Nanobody variants against a Malvaceae Rad60/SUMO-like domain

The starting design was a 114-residue nanobody (VHH) set against a helix, a strand and neighbouring loops of a Rad60/SUMO-like domain-containing protein from Malvaceae. All structures and binding effects here were computed, and however believable, none was measured.

Target sequence: MTKIKGLSRVKEEDPIVVKVQGQTQANTLNYWMGRNTPLRFLMLDYCERTGAVFEYTRFHVDGLRISSTKTPHDLEMEDGDIIDANSNQSGG

Starting nanobody: QVQLQESGGGLVQAGGSLRLSCAASGSLSGFSFVGWYRQAPGKQREFVAISYKDLTDYAGSVKGRFTISRDNAKNTVYLQMNSLEPEDTAVYYCNVSSPDSGYWGQGTQVTVSA

Backbone model:
């Protein structure tokens, strides 16, 4: 990759892959996300596919809890970045 | 691979309406999300609307004026745009995605004149 003044790759890398990593490696899913797509829909789909309850599932990037209204752009995410999903629900 | 064909863009006067269509070359049933995004000249692409199952969400600037819908039999996603304003002028992009899959259309120009 050539480093030059005014490189615009940051704005136009699209789509990016966001990996959602659950409490087990079996619950890891890779999402192709537009950089300006709200993460809420990724979170909803993840919970549906893994059987997690959305209201009791928390998502983190680098240990910081993220709001479902944020986009990958808002969080400065890059291709291949990881969201950690953790559910604290009990019972089933 | 899936190809997306957008149509319905064009020139319209402020206060007018347009209906955008996005036809997929394959079944949409394999994708979780369908959505619309737009990019005005000199600005970043921004979220407009998304649909996941029976749920929808819209950017605040278009709520109440735009409606996303889909026709599963035709593998087509629509964006009904009412009460158009000059600030809605942009290239509109269709998007479909699910885990391990995501595609964008090439865009259709919408121009709203005062």
């Amino acid at each position: 990759m050539t480093k030059i003044k005014g490189l615009s790759r940051v704005k136009e890398e699209d789509p990016i892959v966001v990996k959602v990593q659950g409490q087990t490696q079996a619950n890891t899913l890779n999402y192709w996300m537009g950089r300006n797509t709200p993460l809420r829909f990724l979170m909803l789909d993840y919970c549906e596919r893994t059987g997690a309850v959305f209201e009791y599932t928390r998502f983190h990037v680098d240990g910081l809890r993220i709001s479902s209204t944020k986009t990958p752009h808002d969080l400065e995410m890059e291709d291949g970045d990881i969201i950690d999903a953790n559910s604290n629900q009990s019972g089933g | 691979q899936v190809q997306l064909q957008e149509s319905g863009g064009g020139l319209v006067q402020a206060g007018g309406s347009l209906r955008l269509s996005c036809a997929a070359s394959g079944s949409l049933s394999g994708f979780s999300f369908v959505g619309w995004y737009r990019q005005a000249p000199g600005k970043q692409r921004e979220f407009v609307a998304i649909s996941y199952k029976d749920l929808t969400d819209y950017a605040g600037s278009v709520k109440g004026r735009f409606t996303i819908s889909r026709d599963n039999a035709k593998n087509t996603v629509y964006l009904q745009m009412n009460s158009l304003e000059p600030e809605d002028t942009a290239v509109y992009y269709c998007n479909v995605s699910s885990p391990d899959s995501g595609y964008w259309g090439q865009g259709t120009q919408v121009t709203v004149s005062a």

Numbering runs sequentially along each chain, without an antibody scheme. The nanobody's CDR1 and CDR2 lay on the target's helix around Phe41 and Asp45, its CDR3 met the strand at Leu29 to Tyr31, and its framework reached the loops at Pro15 and Asn36 to Pro38. Each variant carried mutations in the nanobody and was made from, and compared with, the best design so far, called the reference.

Variant 1. Pro99→Val and Asp100→Leu changed CDR3, where the proline had rested on the target's Leu29, Tyr31 and Arg49 and the aspartate had shared a backbone hydrogen bond with its Asn30. The variant came out far behind in the prediction. It had no reliable placement, perhaps because the loop lost the shape needed to meet the strand.

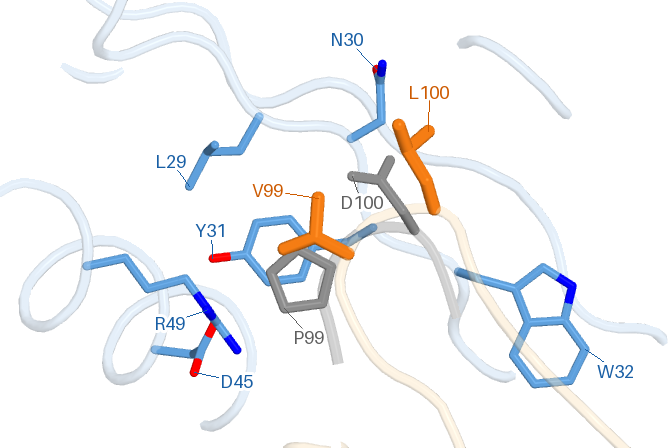
Pro99→Val and Asp100→Leu by target Leu29, Asn30 and Tyr31, with old side chains gray, new ones orange and target residues blue. Only one of the repeated predictions is pictured each time, with dashes for its possible hydrogen bonds; some don't hold up in repeat predictions, and the text doesn't count them.

Variant 2. Lys53→Pro replaced a CDR2 salt bridge to the target's Glu48, and Gly102→Asp a CDR3 residue that grazed its Trp32. By the model, binding was much less likely. No convincing complex emerged; proline could not keep the charge pair, and aspartate may have suited the aromatic surface poorly.

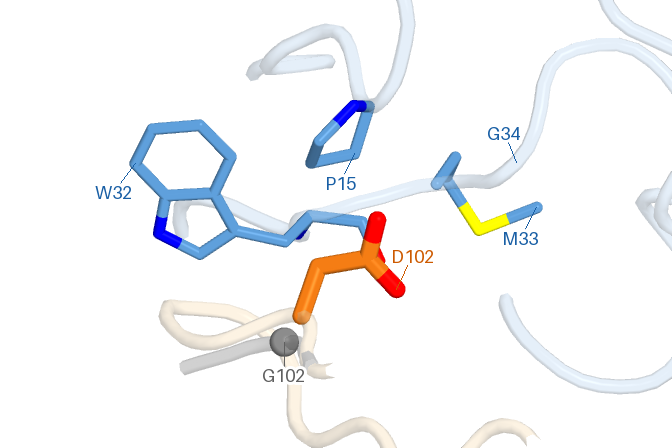
Gly102→Asp, overlaid on the reference pose, near target Pro15 and Trp32.

Variant 3. Asp57→Ala in CDR2 came with Gly102→Trp. The aspartate had formed a salt bridge with the target's Arg40 and touched its Phe41, while the glycine had only brushed its Trp32. This pair came out ahead in the prediction and became the reference. Ala57 kept the Phe41 contact, and Trp102 lay against the target's Val17, Asn30 and Trp32. The added burial plausibly outweighed the lost salt bridge, though neither mutation was tested alone.

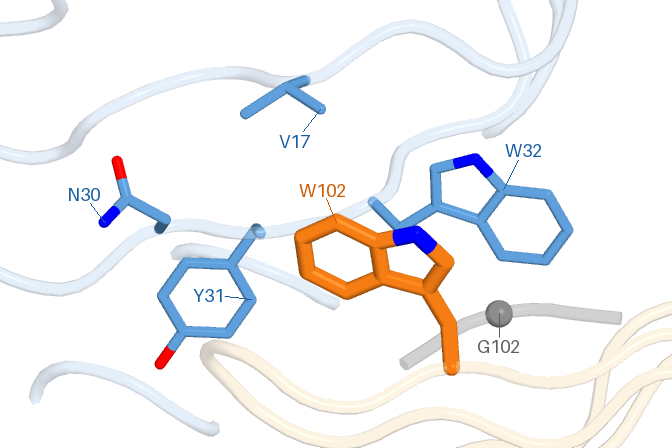
Gly102→Trp beside target Val17, Asn30 and Trp32.

Variant 4. Tyr52→Phe and Leu55→Tyr altered two CDR2 residues on the target's Phe41. The tyrosine had also touched its Leu44 and Asp45 and, in the reference, hydrogen-bonded to its Glu48. The prediction put the variant far behind. Both new rings met Phe41, but the Glu48 bond was gone, as was one from nanobody Ser98 to target Arg49. The missing hydroxyl or the extra bulk at 55 could have been responsible.

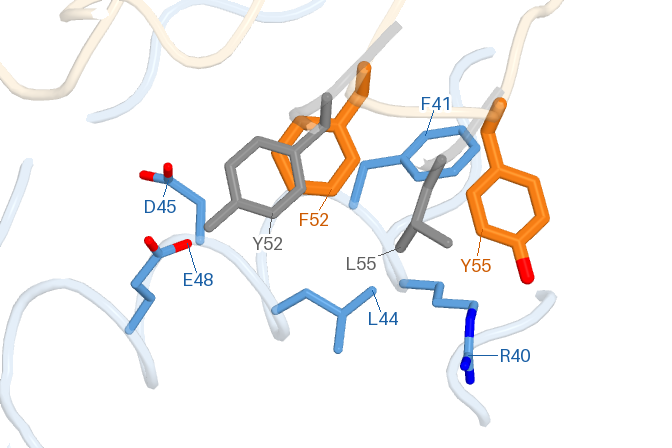
Tyr52→Phe and Leu55→Tyr by target Phe41, Leu44, Asp45 and Glu48.

Variant 5. Tyr52→Leu replaced the same helix-covering ring, and Thr56→Trp a neighbour that had scarcely reached the target's Phe41. The model rated binding much less likely. Leu52 retained only Phe41, and Trp56 still just skimmed it, suggesting that the new bulk did not make up for the tyrosine's reach.

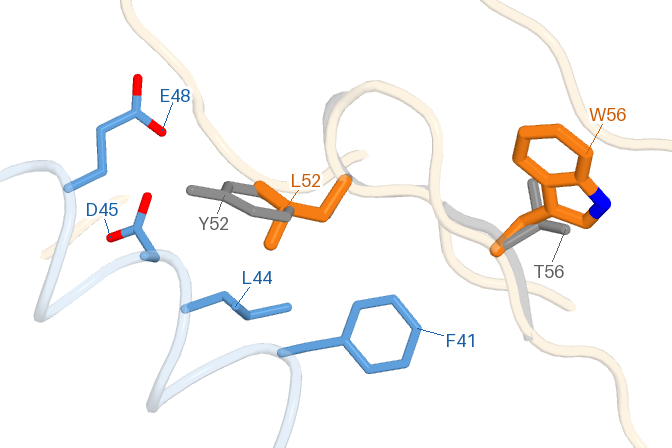
Tyr52→Leu and Thr56→Trp near target Phe41, Asp45 and Glu48.

Variant 6. Ser32→Asn in CDR1 was paired with Asp100→Val. The serine had hydrogen-bonded to the target's Asp45 and Arg49, and the aspartate to its Asn30, including a bond between backbones. The result fell well behind in the prediction. Asn32 kept both partners, whereas Val100 traded Asn30 for a backbone bond to the target's Trp32. A disturbed strand pairing was a possible cause.

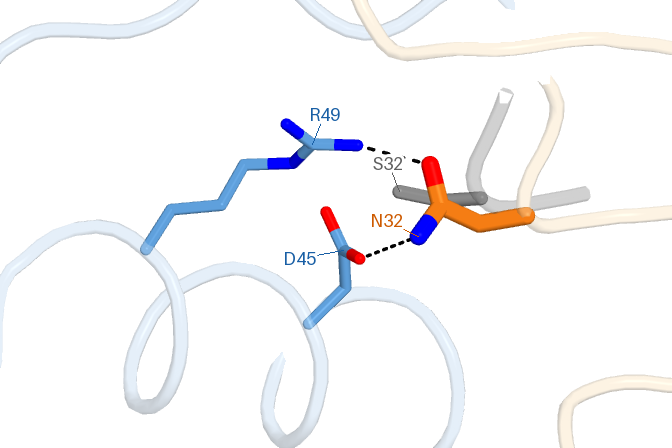
Ser32→Asn facing target Asp45 and Arg49.

Variant 7. Tyr52→Asn and Asp100→Gln put amides in place of the ring on the target's helix and the acid bonded to its Asn30. Binding became far less likely, by the model. No dependable pose was found, possibly because two separate anchors changed at once.

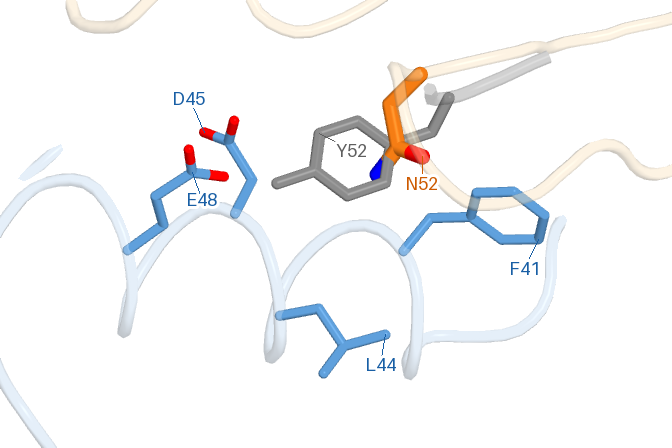
Tyr52→Asn by target Phe41, Leu44, Asp45 and Glu48.

Variant 8. Asp100→Lys reversed the charge beside the target's Asn30, and Trp102→Pro removed the ring on its Val17, Asn30 and Trp32. In the prediction this came out far behind. The nanobody had no settled position; proline offered much less surface and may also have bent CDR3.

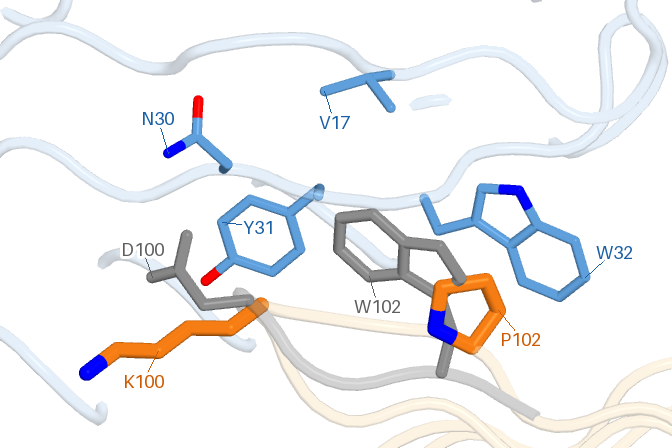
Trp102→Pro and Asp100→Lys, overlaid on the reference pose, by target Val17, Asn30 and Trp32.

Variant 9. Tyr52→Ser and Leu55→Met changed both of these CDR2 contacts with the target's Phe41. The variant was much less likely to bind, by the model, and lacked a credible pose. Serine's hydroxyl was presumably too close to the backbone to reach the target's Glu48, and no ring remained there to cover the helix.

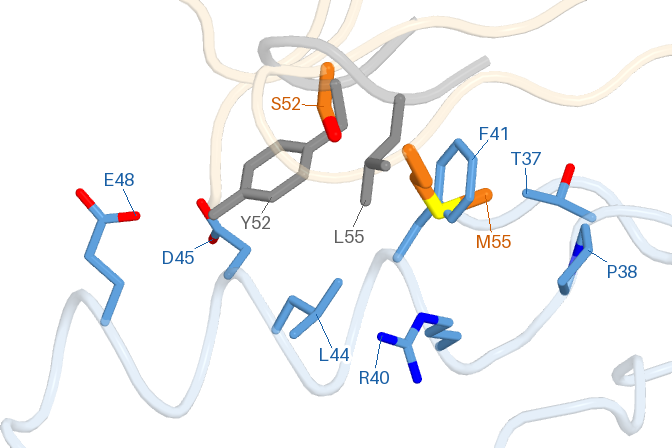
Tyr52→Ser and Leu55→Met, overlaid on the reference pose, by target Phe41 and Glu48.

Variant 10. Pro99→Leu replaced the residue on the target's Leu29, Tyr31 and Arg49, and Ser101→Gly one with no lasting contact. The pair came out far ahead in the prediction and was carried forward. Leu99 kept all three partners, and Gly101 grazed the target's Trp32. The pose shifted, bringing nanobody Phe33 onto the target's Met33 and Leu42 and off its Asp45. A more flexible CDR3 may have let the nanobody seat more snugly.

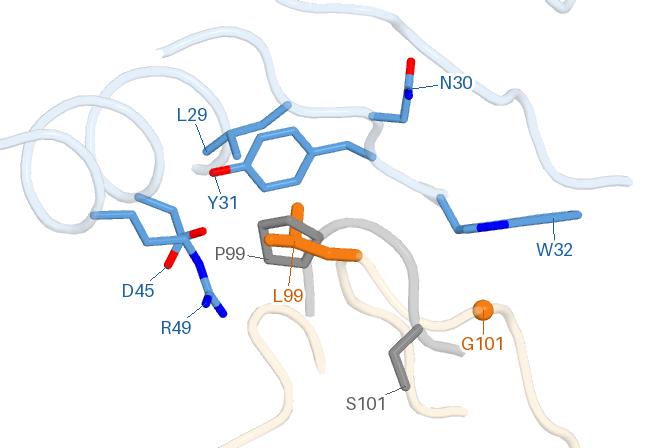
Pro99→Leu and Ser101→Gly near target Leu29, Tyr31, Trp32 and Arg49.

Variant 11. Ala57→Leu and Gly101→Val enlarged two small residues, which had touched the target's Pro38 and brushed its Trp32, respectively. By the model, the chance of binding dropped sharply. No trustworthy placement remained, so crowding or a stiffer CDR3 could only be suspected.

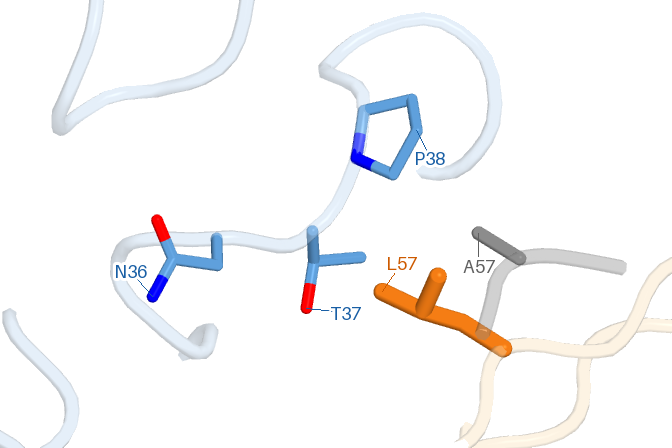
Ala57→Leu next to target Asn36, Thr37 and Pro38.

Variant 12. Ser32→Tyr replaced the serine bonded to the target's Asp45 and Arg49, and Ile50→Val trimmed a CDR2 residue on its Thr37. The prediction placed this variant ahead, making it the reference. Tyr32 lay on the target's Tyr31 and Asp45 and hydrogen-bonded to the backbone of its Trp32. Val50 kept Thr37, and framework Tyr37 gained a hydrogen bond to target Asp14. Spanning helix and strand with one ring probably helped, though the valine may have contributed.

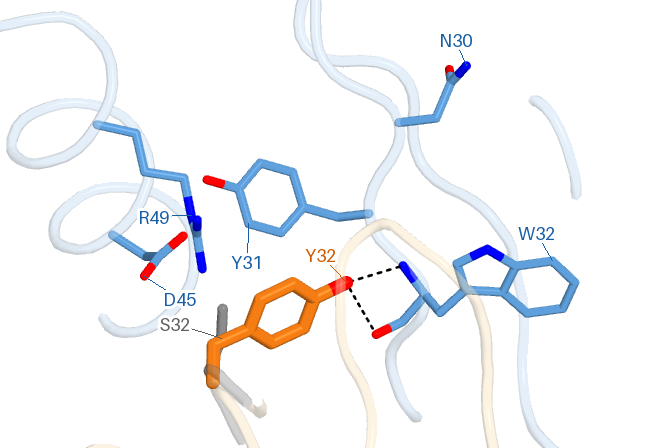
Ser32→Tyr among target Tyr31, Trp32, Asp45 and Arg49.

Variant 13. Lys53→Ser removed the charge paired with the target's Glu48, and Leu99→Gly the side chain on its Leu29, Tyr31 and Arg49. The variant trailed far behind in the prediction. It had no reliable pose, consistent with losing both a salt bridge and a hydrophobic contact.

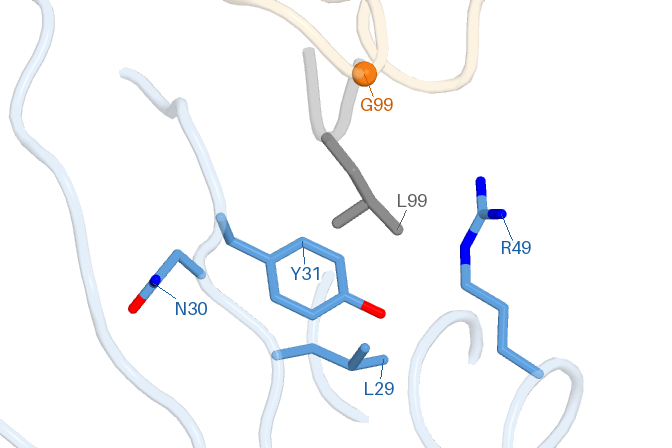
Leu99→Gly, overlaid on the reference pose, by target Leu29, Tyr31 and Arg49.

Variant 14. Ser97→Gly and Gly101→Ala changed CDR3 beside the target's Trp32, which the serine had touched and hydrogen-bonded at the backbone, and the glycine had grazed. The model found binding much less likely. No convincing complex formed; the loss of the serine's bond or a change in loop shape could have explained it.

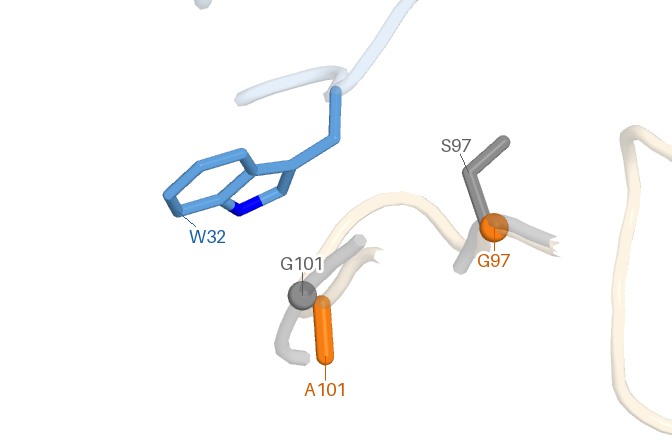
Ser97→Gly and Gly101→Ala, overlaid on the reference pose, beside target Trp32.

Variant 15. Val50→Ile restored the original residue at the target's Thr37, and Leu55→Val shortened a contact with its Phe41. This came out far behind in the prediction. Ile50 hardly reached Thr37, Val55 still met Phe41, and nanobody Tyr37 lost target Asp14. These modest changes did not readily explain so large a drop.

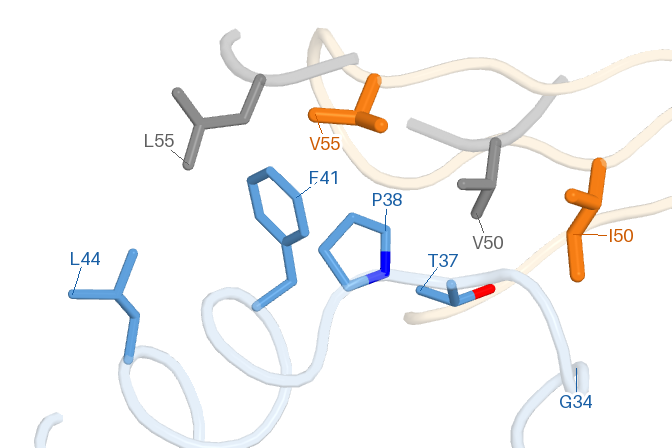
Val50→Ile and Leu55→Val near target Thr37 and Phe41.

Variant 16. Phe33→Ile replaced the CDR1 ring lying among the target's Met33, Thr37, Phe41 and Leu42, alongside Leu55→Val on Phe41. Binding was far less likely, by the model. Both new residues touched only Phe41, the pose moved, and nanobody Tyr32 lost its strand and helix contacts. The ring had probably helped seat CDR1, although Val55 shared the suspicion.

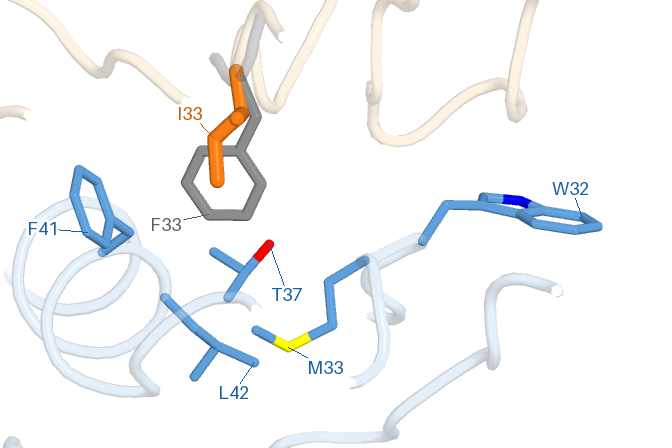
Phe33→Ile by target Met33, Thr37, Phe41 and Leu42.

Variant 17. Tyr52→Arg and Trp102→Gln exchanged two aromatics for polar side chains. The tyrosine had contacted the target's Phe41, Asp45 and Glu48, and the tryptophan by now its Pro15, Trp32, Met33 and Gly34. The prediction left the variant far behind. No dependable pose was found, suggesting that flexible polar chains could not stand in for both rings.

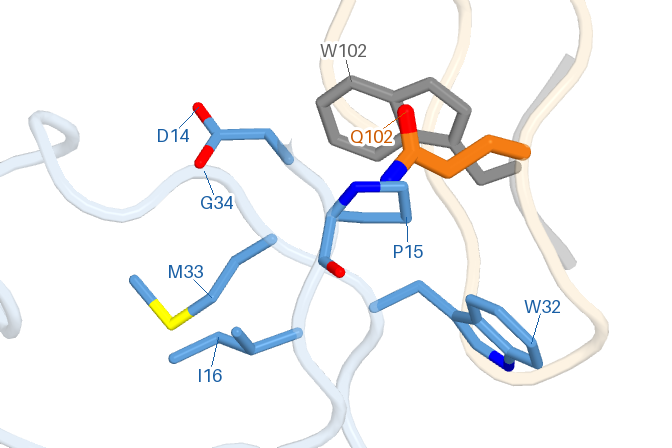
Trp102→Gln, overlaid on the reference pose, by target Pro15, Trp32, Met33 and Gly34.

Variant 18. Val50→Thr added a hydroxyl at the target's Thr37, and Trp102→Phe shrank the ring on its Pro15 and Trp32 to Gly34. The variant came out about level in the prediction, so the reference stayed. Both residues kept their partners, probably through similar shape. A salt bridge from framework Arg45 to target Glu13 appeared, perhaps offsetting lost hydrogen bonds to the target's Asp14 and Trp32.

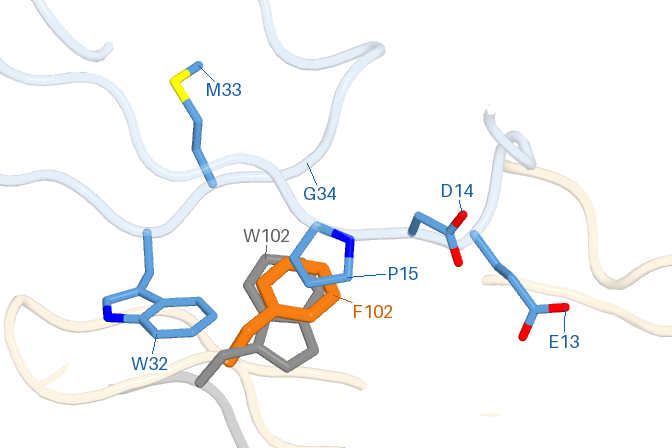
Trp102→Phe against target Pro15, Trp32, Met33 and Gly34.

Variant 19. Ser98→Ala changed a residue just brushing the target's Trp32, and Leu99→Met the one on its Leu29, Tyr31 and Arg49. By the model, binding was about as likely as before, and the reference was kept. Ala98 remained marginal, while Met99 held Tyr31 and Arg49 without Leu29, apparently a fair hydrophobic substitute.

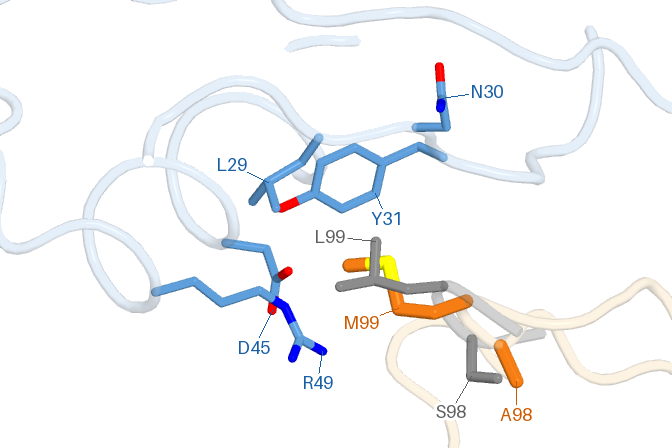
Leu99→Met and Ser98→Ala near target Leu29, Tyr31 and Arg49.

The best design overall was variant 12, far ahead of the start in the prediction and with a confidently modelled interface. It carried Ser32→Tyr, Ile50→Val, Asp57→Ala, Pro99→Leu, Ser101→Gly and Gly102→Trp.

Final nanobody: QVQLQESGGGLVQAGGSLRLSCAASGSLSGFYFVGWYRQAPGKQREFVAVSYKDLTAYAGSVKGRFTISRDNAKNTVYLQMNSLEPEDTAVYYCNVSSLDGWYWGQGTQVTVSA

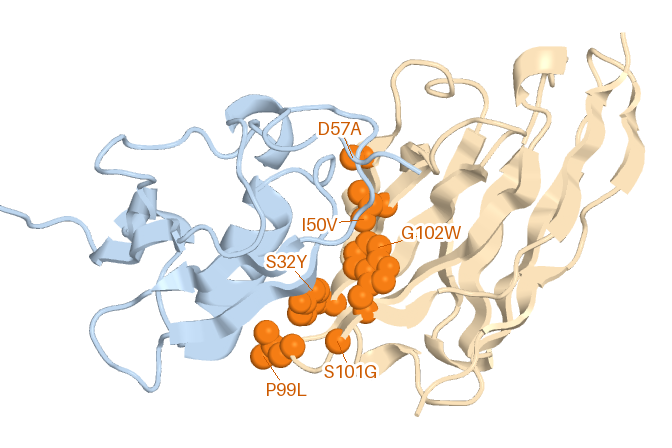
The final complex, with the target pale blue, the nanobody pale orange and the side chains that differ from the start as orange spheres.

Since mutations always came in pairs, preferences at single positions remained inferences. On the target's helix, the predictions favored nanobody Phe33, Tyr52 and Leu55 around Phe41, with the Tyr52 hydroxyl and Lys53 engaging Glu48. Along the target's strand, they favored Tyr32 against Tyr31, Ser97 bonded to the Trp32 backbone, leucine or methionine at nanobody position 99, and tryptophan or phenylalanine at 102. Small residues suited nanobody positions 57 and 101, and valine or threonine suited 50. The predictions argued against stripping the aromatic rings, shrinking position 99 to glycine, or replacing Tyr52, Lys53, Leu55 or Asp100, since every variant that did so came out far behind.